Engineer: A methionine on one strand of our target, a DUF1579 domain-containing protein, sits amid hydrophobic side chains from an 89-residue minibinder.

Target: MDDTLILPDRLDTCMLHGFVPALHAHYLVCFAGDELNTLELVDARTGARMDLPYTFENGFQGVAVSPGSEQVLFFSSYDIPSWEAWYDHRADLITYHLTPGKGLAGMRTGHTFETGRFSIEEVVWVDDRSVAMKVYFGDQPDEVNAEKYTYLRVLLP

Starting binder: MRRLLSRFFRFRVREIQIRGNRIRITVELNDDGDFYLVLEYDPDDLRNVYYEIYDGDRLLEEGYVNGRYKKRNPIGILRYILEEFDRRL

Predicted complex (target, then binder):
Amino acid sequence: MDDTLILPDRLDTCMLHGFVPALHAHYLVCFAGDELNTLELVDARTGARMDLPYTFENGFQGVAVSPGSEQVLFFSSYDIPSWEAWYDHRADLITYHLTPGKGLAGMRTGHTFETGRFSIEEVVWVDDRSVAMKVYFGDQPDEVNAEKYTYLRVLLP
Amino acid sequence: MRRLLSRFFRFRVREIQIRGNRIRITVELNDDGDFYLVLEYDPDDLRNVYYEIYDGDRLLEEGYVNGRYKKRNPIGILRYILEEFDRRL
Repeated sequence: MDDTLILPDRLDTCMLHGFVPALHAHYLVCFAGDELNTLELVDARTGARMDLPYTFENGFQGVAVSPGSEQVLFFSSYDIPSWEAWYDHRADLITYHLTPGKGLAGMRTGHTFETGRFSIEEVVWVDDRSVAMKVYFGDQPDEVNAEKYTYLRVLLP
Repeated sequence: MRRLLSRFFRFRVREIQIRGNRIRITVELNDDGDFYLVLEYDPDDLRNVYYEIYDGDRLLEEGYVNGRYKKRNPIGILRYILEEFDRRL
């Protein structure tokens, strides 16, 4: 199971964030200069890449595939509310519909969503059309302040 | 020099190794590649990200950081490690 992932020169500022089994793809965080990053998916067999359509500061990123593998959700989330000139929301989410067996090539645009008031710690699909979100307002709770997390259920189209 | 690098945060990934459930990334911090950092972590549990900082063959520092708290992706963790290293100069 040990392997070495060699990225093309133009991806030599990308770090492996994880693997998405339903897509058979690596999930990379790439430095875009200053304090900004982008997200990339790379097919683990072919090396084909797909850029996700947003740029973010050094925050938390996550991915969650629905139970039936009908959708995938990606999110980026920040601890500190955006300074008024650069950010007006605390997290971004994007969904894609999946095509069985097609990997990245079968991803079809779903929905985008911006939070205005809360950051996201975790997202778990309840079914193929809704998620439970563990969120917080203000500073990220530490281990002794876990009661400050709020849990939301969100219906997705 | 390191303060300048922190202000204009720059790096080049030399290598990414997948070792079981852990990821090990070698990151060059200067043009010559002899000042470099190694990150090692479980992508499913970033609470204990291991790092080493080298000058050539000399290990300058090693330790752990909690990547789930305040710094939540490998690039953000790298930036945090370098900022803390620079502060202790």

Analyst: These structures and binding effects are model predictions, so experiments could show something different. Each round mutates the reference, the best binder so far.

Engineer: Binder P74, in helix 2, rests on target M15 and H17. Does P74L strengthen, weaken or preserve binding?

Analyst: Weakens it greatly, by this estimate. No reliable pose emerges; proline's compact, rigid ring may suit this spot.

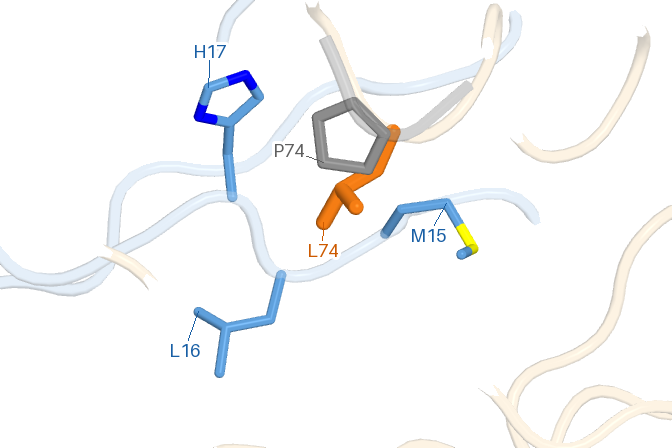
P74L near target M15 and H17, with the old side chain gray, the new orange and target residues blue. These views use one predicted model apiece and draw its polar contacts as dashes; the text goes by what most predictions agree on, which may be fewer bonds.

Engineer: Assess whether I25F, L39Y and N73K damage binding. Strand residues I25 and L39 touch target M15; loop residue N73 touches target V29 and hydrogen-bonds to G59 and Q61.

Analyst: They do; predicted binding suffers badly. Crowding is plausible, but without a trustworthy pose the cause stays open.

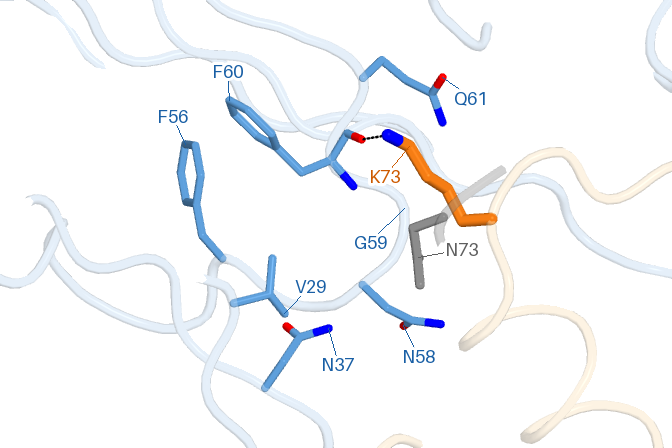
N73K near target V29, G59 and Q61.

Engineer: E15, on strand 1, contacts target T4. E15N: keep or toss?

Analyst: Toss; modelled binding worsens sharply. The binder's placement becomes uncertain, and that modest contact doesn't explain so large a drop.

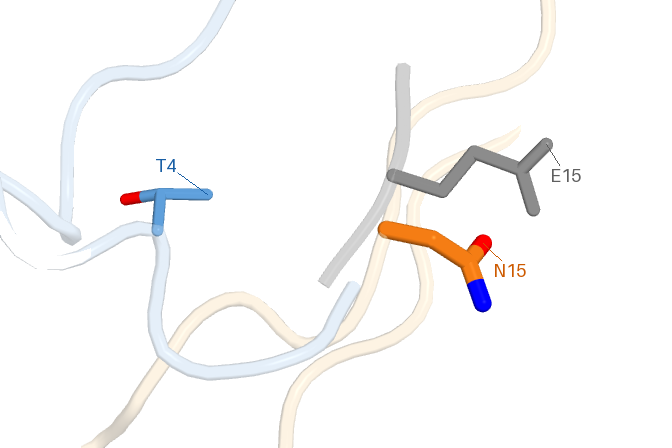
E15N beside target T4.

Engineer: Loop residue F11 lies against target T13, M15 and F31. What is your estimate for F11L?

Analyst: Weaker predicted binding. There is no dependable pose, though leucine may cover this patch less well than an aromatic ring.

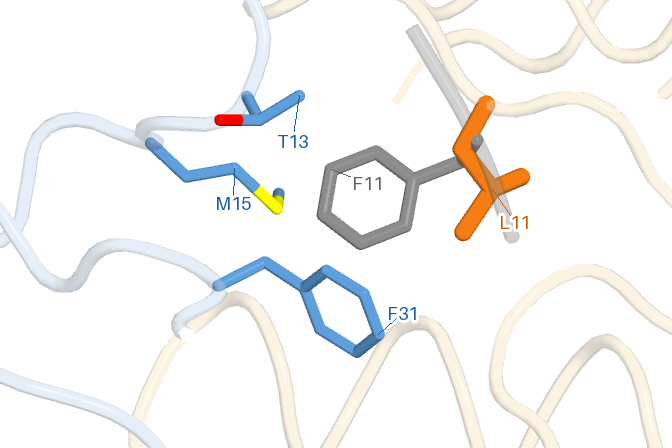
F11L with target T13, M15 and F31.

Engineer: Do R12K, P74A and R79Q damage binding? R12 salt-bridges target D12, P74 touches target M15 and H17, and R79 hydrogen-bonds to target D34's backbone.

Analyst: They do; computed binding suffers severely. The pose is unresolved. Losing proline may matter again, but the three effects are inseparable.

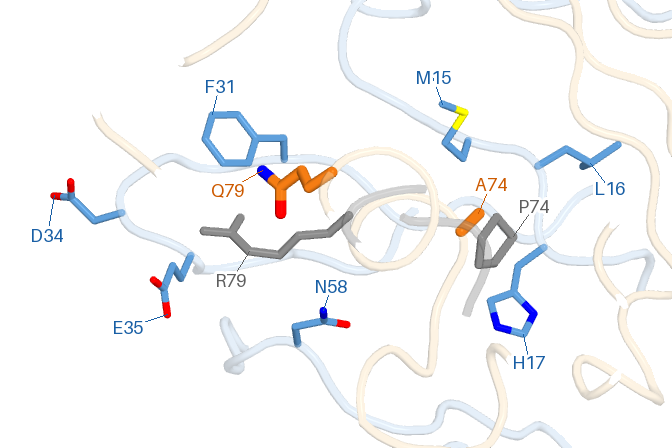
R79Q and P74A near target M15, H17 and D34.

Engineer: In the binder's strands, E15 touches target T4, I16 meets target L5, L7 and L16, and Y41 hydrogen-bonds to L16's backbone. E15Q, I16M and Y41S: keep or toss?

Analyst: Toss; expected binding is far worse. The new contacts are uncertain. Serine may be too short to replace tyrosine's hydrogen bond, though the other mutations could contribute.

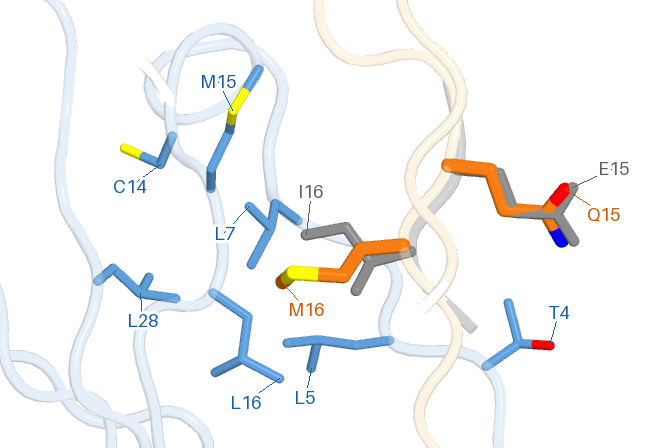
I16M and E15Q, laid onto the earlier design's pose, near target T4, L5, L7 and L16.

Engineer: I25, on strand 2, leans on target M15. Does I25Q strengthen, weaken or preserve binding?

Analyst: Strengthens it, by this estimate, making this the reference. Q25 touches target M15 and L16 and hydrogen-bonds to L16's backbone. Its amide probably satisfies a polar backbone group amid the hydrophobic side chains. Elsewhere, binder K71 gains contact with target E121 and Q140.

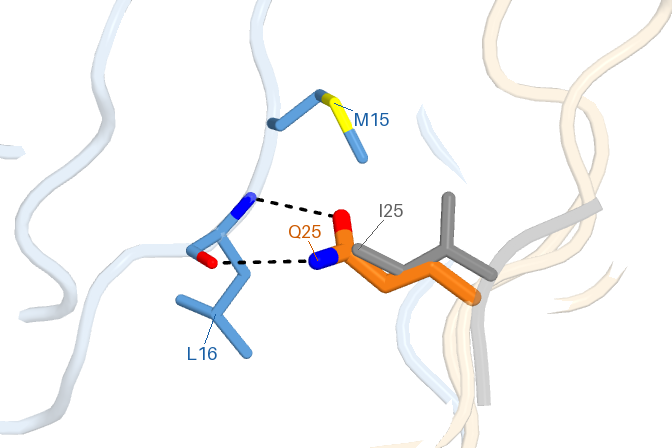
I25Q beside target M15 and L16.

Engineer: R12 now touches target L11, and loop residue R68 salt-bridges target E121. Assess whether R12E and R68Y damage binding.

Analyst: They do; predicted binding suffers. E12 meets target D12, Y68 meets target F60, and binder V13 loses its backbone bond to D12. Adjacent negative charges and the missing salt bridge could both hurt.

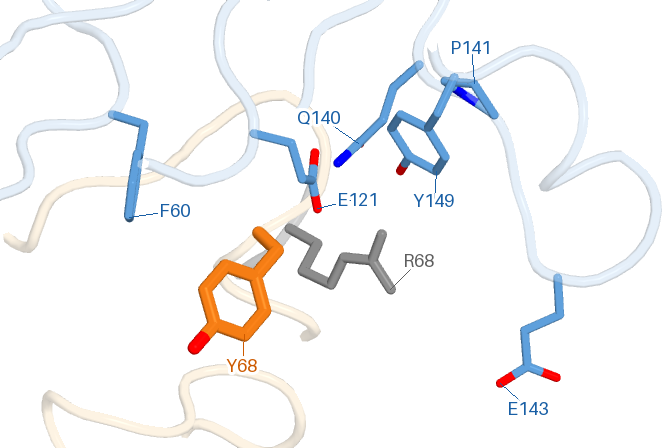
R68Y near target F60 and E121.

Engineer: R12Q, R14K and L39Y: keep or toss? R12 touches target L11, R14 has no lasting contact, and L39 grazes target M15.

Analyst: Toss; modelled binding worsens greatly. Q12 touches target R10 and K14 stays free. Y39 presses on target M15 while binder Q25 loses its packing against M15 and L16, suggesting that tyrosine crowds its neighbour.

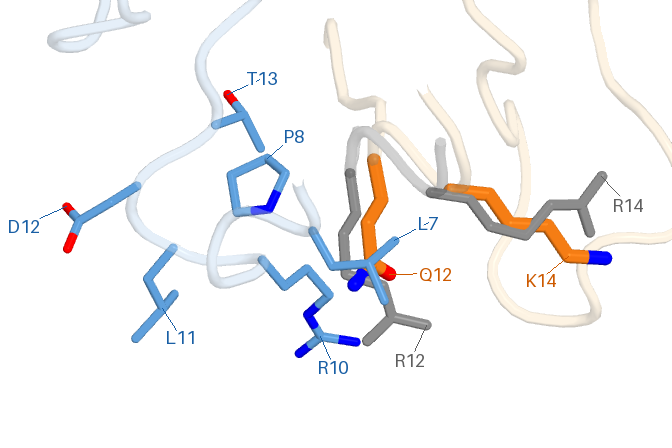
R12Q and R14K near target R10, L11 and D12.

Engineer: F8, in helix 1, has no stable contact. Loop residue K71 salt-bridges target E121 and touches F60, D79, Y136 and Q140. Your estimate for F8M with K71R?

Analyst: Predicted binding is roughly preserved, so the reference stands. M8 remains unengaged. R71 keeps the salt bridge, leaves target Y136 and hydrogen-bonds to target I120's backbone, apparently an even trade.

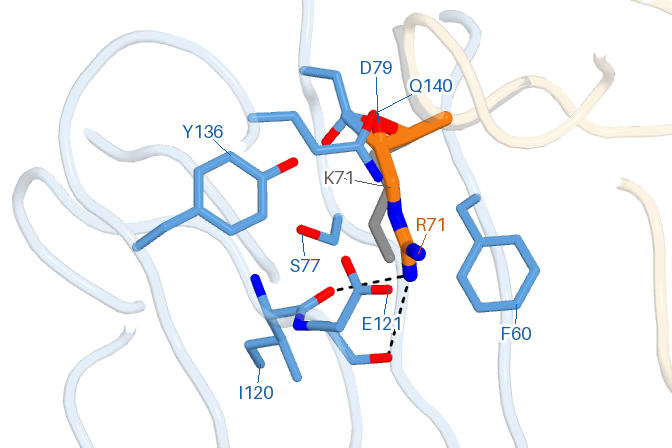
K71R near target F60, I120 and E121.

Engineer: Do F11M and F35L damage binding? F11 covers target T13, M15 and F31; F35, on strand 3, has no regular target partner.

Analyst: They do; computed binding suffers badly. M11 retains only target F31, and L35 gains nothing. As with leucine earlier, losing the broad ring at position 11 is a likely cost.

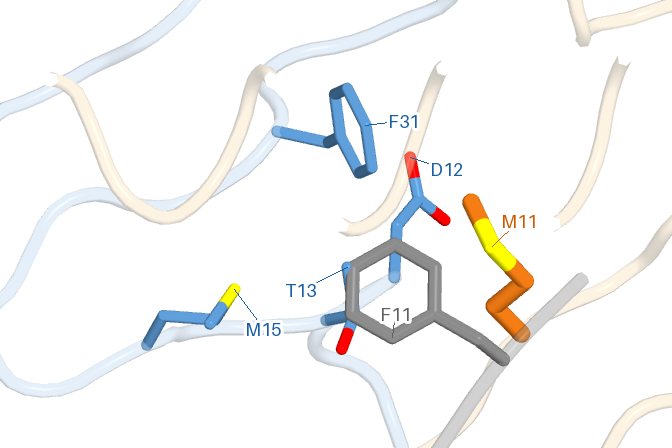
F11M with target T13, M15 and F31.

Engineer: R12 touches target L11, R19 brushes target D2, and K70 skims target D79 and Q140. R12Y, R19Y and K70F: keep or toss?

Analyst: Toss; predicted binding is much worse, with no convincing pose. Removing three positive charges near acidic target residues may contribute, but those light contacts explain little.

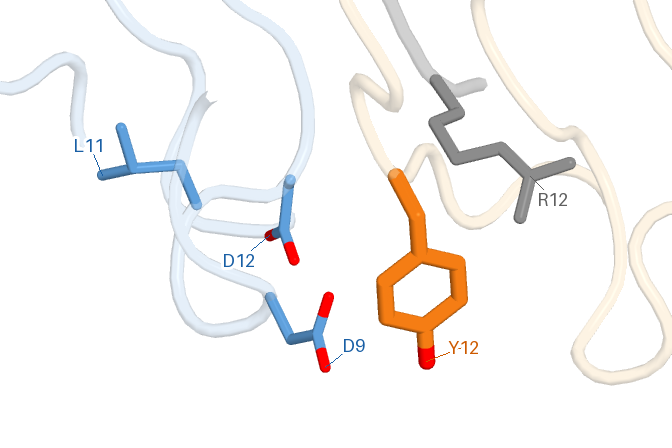
R12Y near target D9, L11 and D12.

Engineer: K71 salt-bridges target E121, while I75, in helix 2, contacts target M15, V29, C30, F31 and N37. Do K71R and I75V strengthen, weaken or preserve binding?

Analyst: Strengthen it, by this estimate, and both join the reference. R71 now salt-bridges target E35, and V75 retains target M15, V29 and F31. Binder F11 and V13 form new backbone hydrogen bonds with target T13 and L11, replacing V13's bond to D12. The smaller valine may let the binder settle differently. K71R brings no predicted gain alongside F8M, but the two mutations here could cooperate.

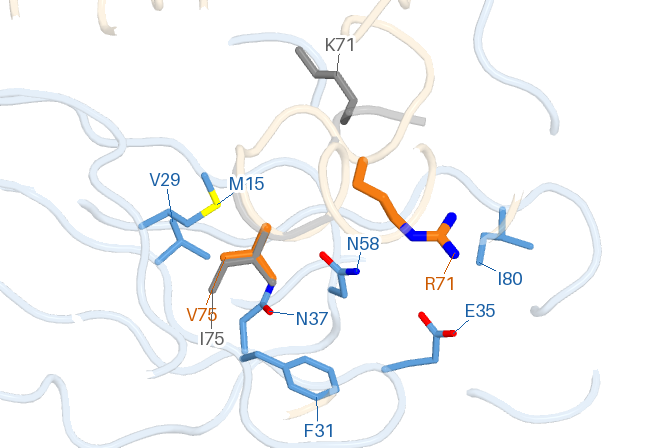
K71R and I75V near target M15, V29, F31 and E35, with the old binder laid onto the new pose.

Engineer: Assess whether F8M, E15Q and Y69K damage binding. F8 and E15 now lack steady contacts; loop residue Y69 grazes target D79 and Q140.

Analyst: They don't; modelled binding is about level, and the reference stays. M8 is free, Q15 brushes target D9, and K69 skims target Q140 and D142. Such marginal contacts probably count for little in this pose.

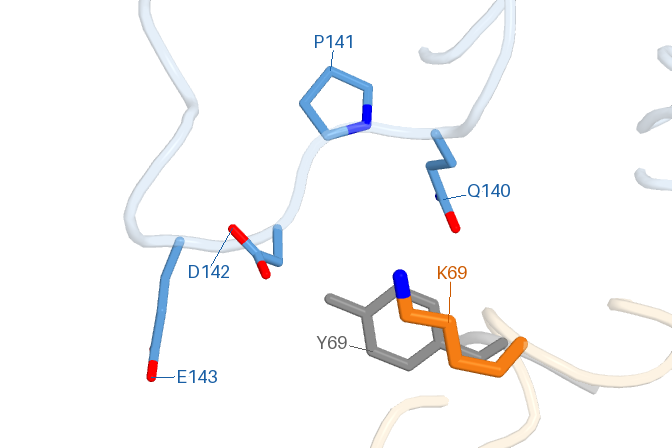
Y69K near target Q140 and D142.

Engineer: I16 nestles against target L7 and L16; R79, in helix 2, hydrogen-bonds to target D34's backbone. I16Y and R79N: keep or toss?

Analyst: Toss; predicted binding worsens sharply. Y16 meets target L5 and L16, while N79 only grazes target N58. The pose shifts, and binder F11 loses its backbone bond to target T13. Tyrosine's bulk or asparagine's short reach could be responsible.

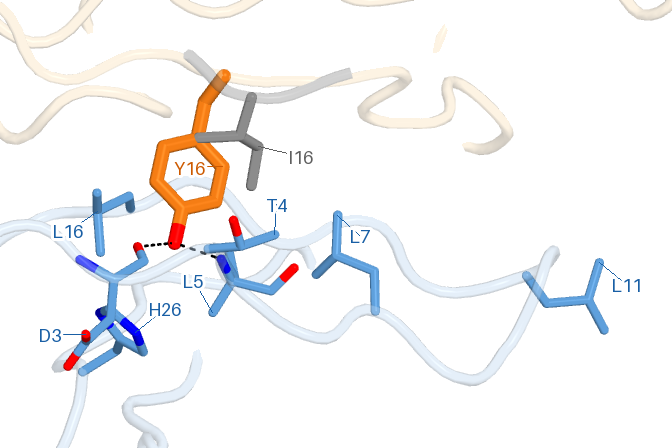
I16Y near target L5, L7 and L16.

Engineer: R7 and F8, in helix 1, make no lasting contact, and loop residue F9 touches target F31. Your best estimate for R7Y, F8M and F9P?

Analyst: Stronger predicted binding, so all three enter the reference. M8 and P9 both rest on target F31, while Y7 stays free. Since M8 finds no partner in earlier rounds, proline may reshape the helix end to bring it into reach, though no round isolates that.

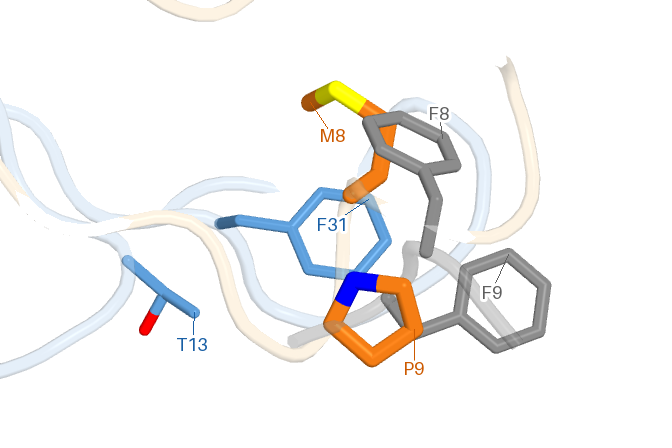
F9P and F8M near target T13 and F31.

Engineer: I23, on strand 2, touches target L16. Loop residue R72 hydrogen-bonds to target Q61 and salt-bridges E121; V75 contacts target M15, V29 and F31. Do I23E, R72Q and V75I damage binding?

Analyst: They do; computed binding suffers. E23 still meets target L16, Q72 merely brushes target G59 and F60, and I75 adds target C30. A charge against leucine and the lost salt bridge are plausible costs, so isoleucine's own effect is unclear.

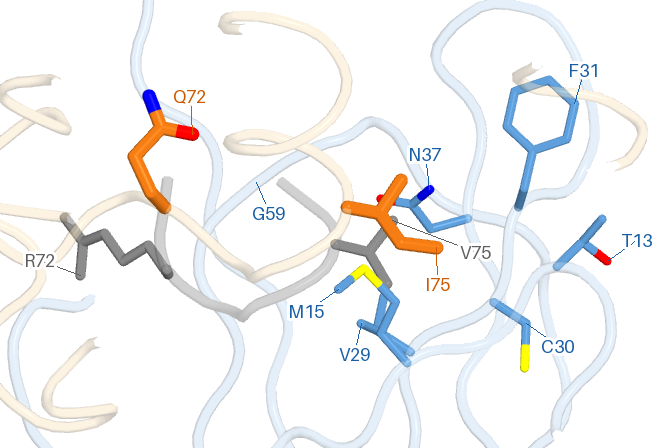
V75I and R72Q near target M15, V29, F31 and G59.

Engineer: Loop residue P43 skims target H17, R72 holds target Q61 and E121, and R79 engages target D34. P43F, R72S and R79H: keep or toss?

Analyst: Toss; expected binding is far worse. F43 has no stable contact, S72 makes only glancing ones, and H79 moves to target F31. The shorter replacements probably cannot reach the arginines' polar partners.

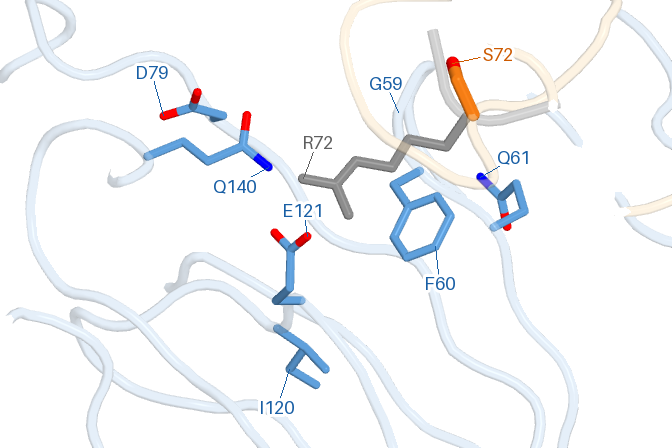
R72S near target F60, Q61 and E121.

Engineer: Which design comes out best overall?

Analyst: The one carrying R7Y, F8M, F9P, I25Q, K71R and I75V. It is predicted to bind far better than the start, with a confidently modelled interface.

Final binder: MRRLLSYMPRFRVREIQIRGNRIRQTVELNDDGDFYLVLEYDPDDLRNVYYEIYDGDRLLEEGYVNGRYKRRNPVGILRYILEEFDRRL

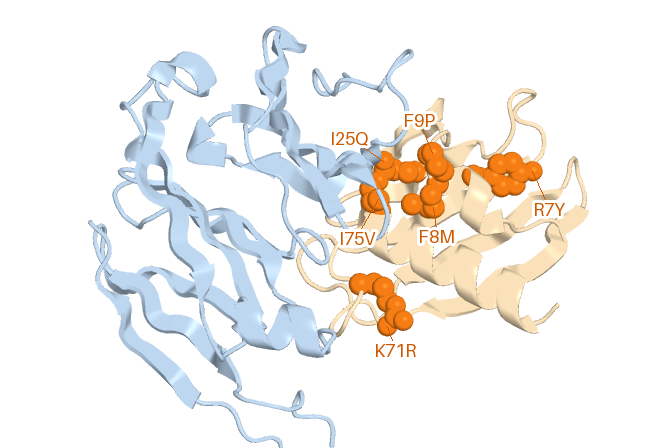
The final complex, with the target pale blue, the binder pale orange and side chains that differ from the start as orange spheres.

Engineer: What does this target want from a binder?

Analyst: The predictions favor closely fitted hydrophobic cover over target M15, L16, V29 and F31. On the binder, that means phenylalanine at 11, aliphatic side chains at 16, 23, 39 and 78, proline at 74 and valine at 75, with M8 and P9 against target F31. They also favor hydrogen bonds from binder Q25 and Y41 to target L16's backbone, and long arginines at 68, 72 and 79 reaching target E121, Q61 and D34.

They disfavor leucine at 74, smaller side chains at 11, bulky aromatics at 16, 25 or 39, and replacing those arginines. Much of this rests on combined mutations; the clearest single-position evidence at the core supports F11, Q25 and P74.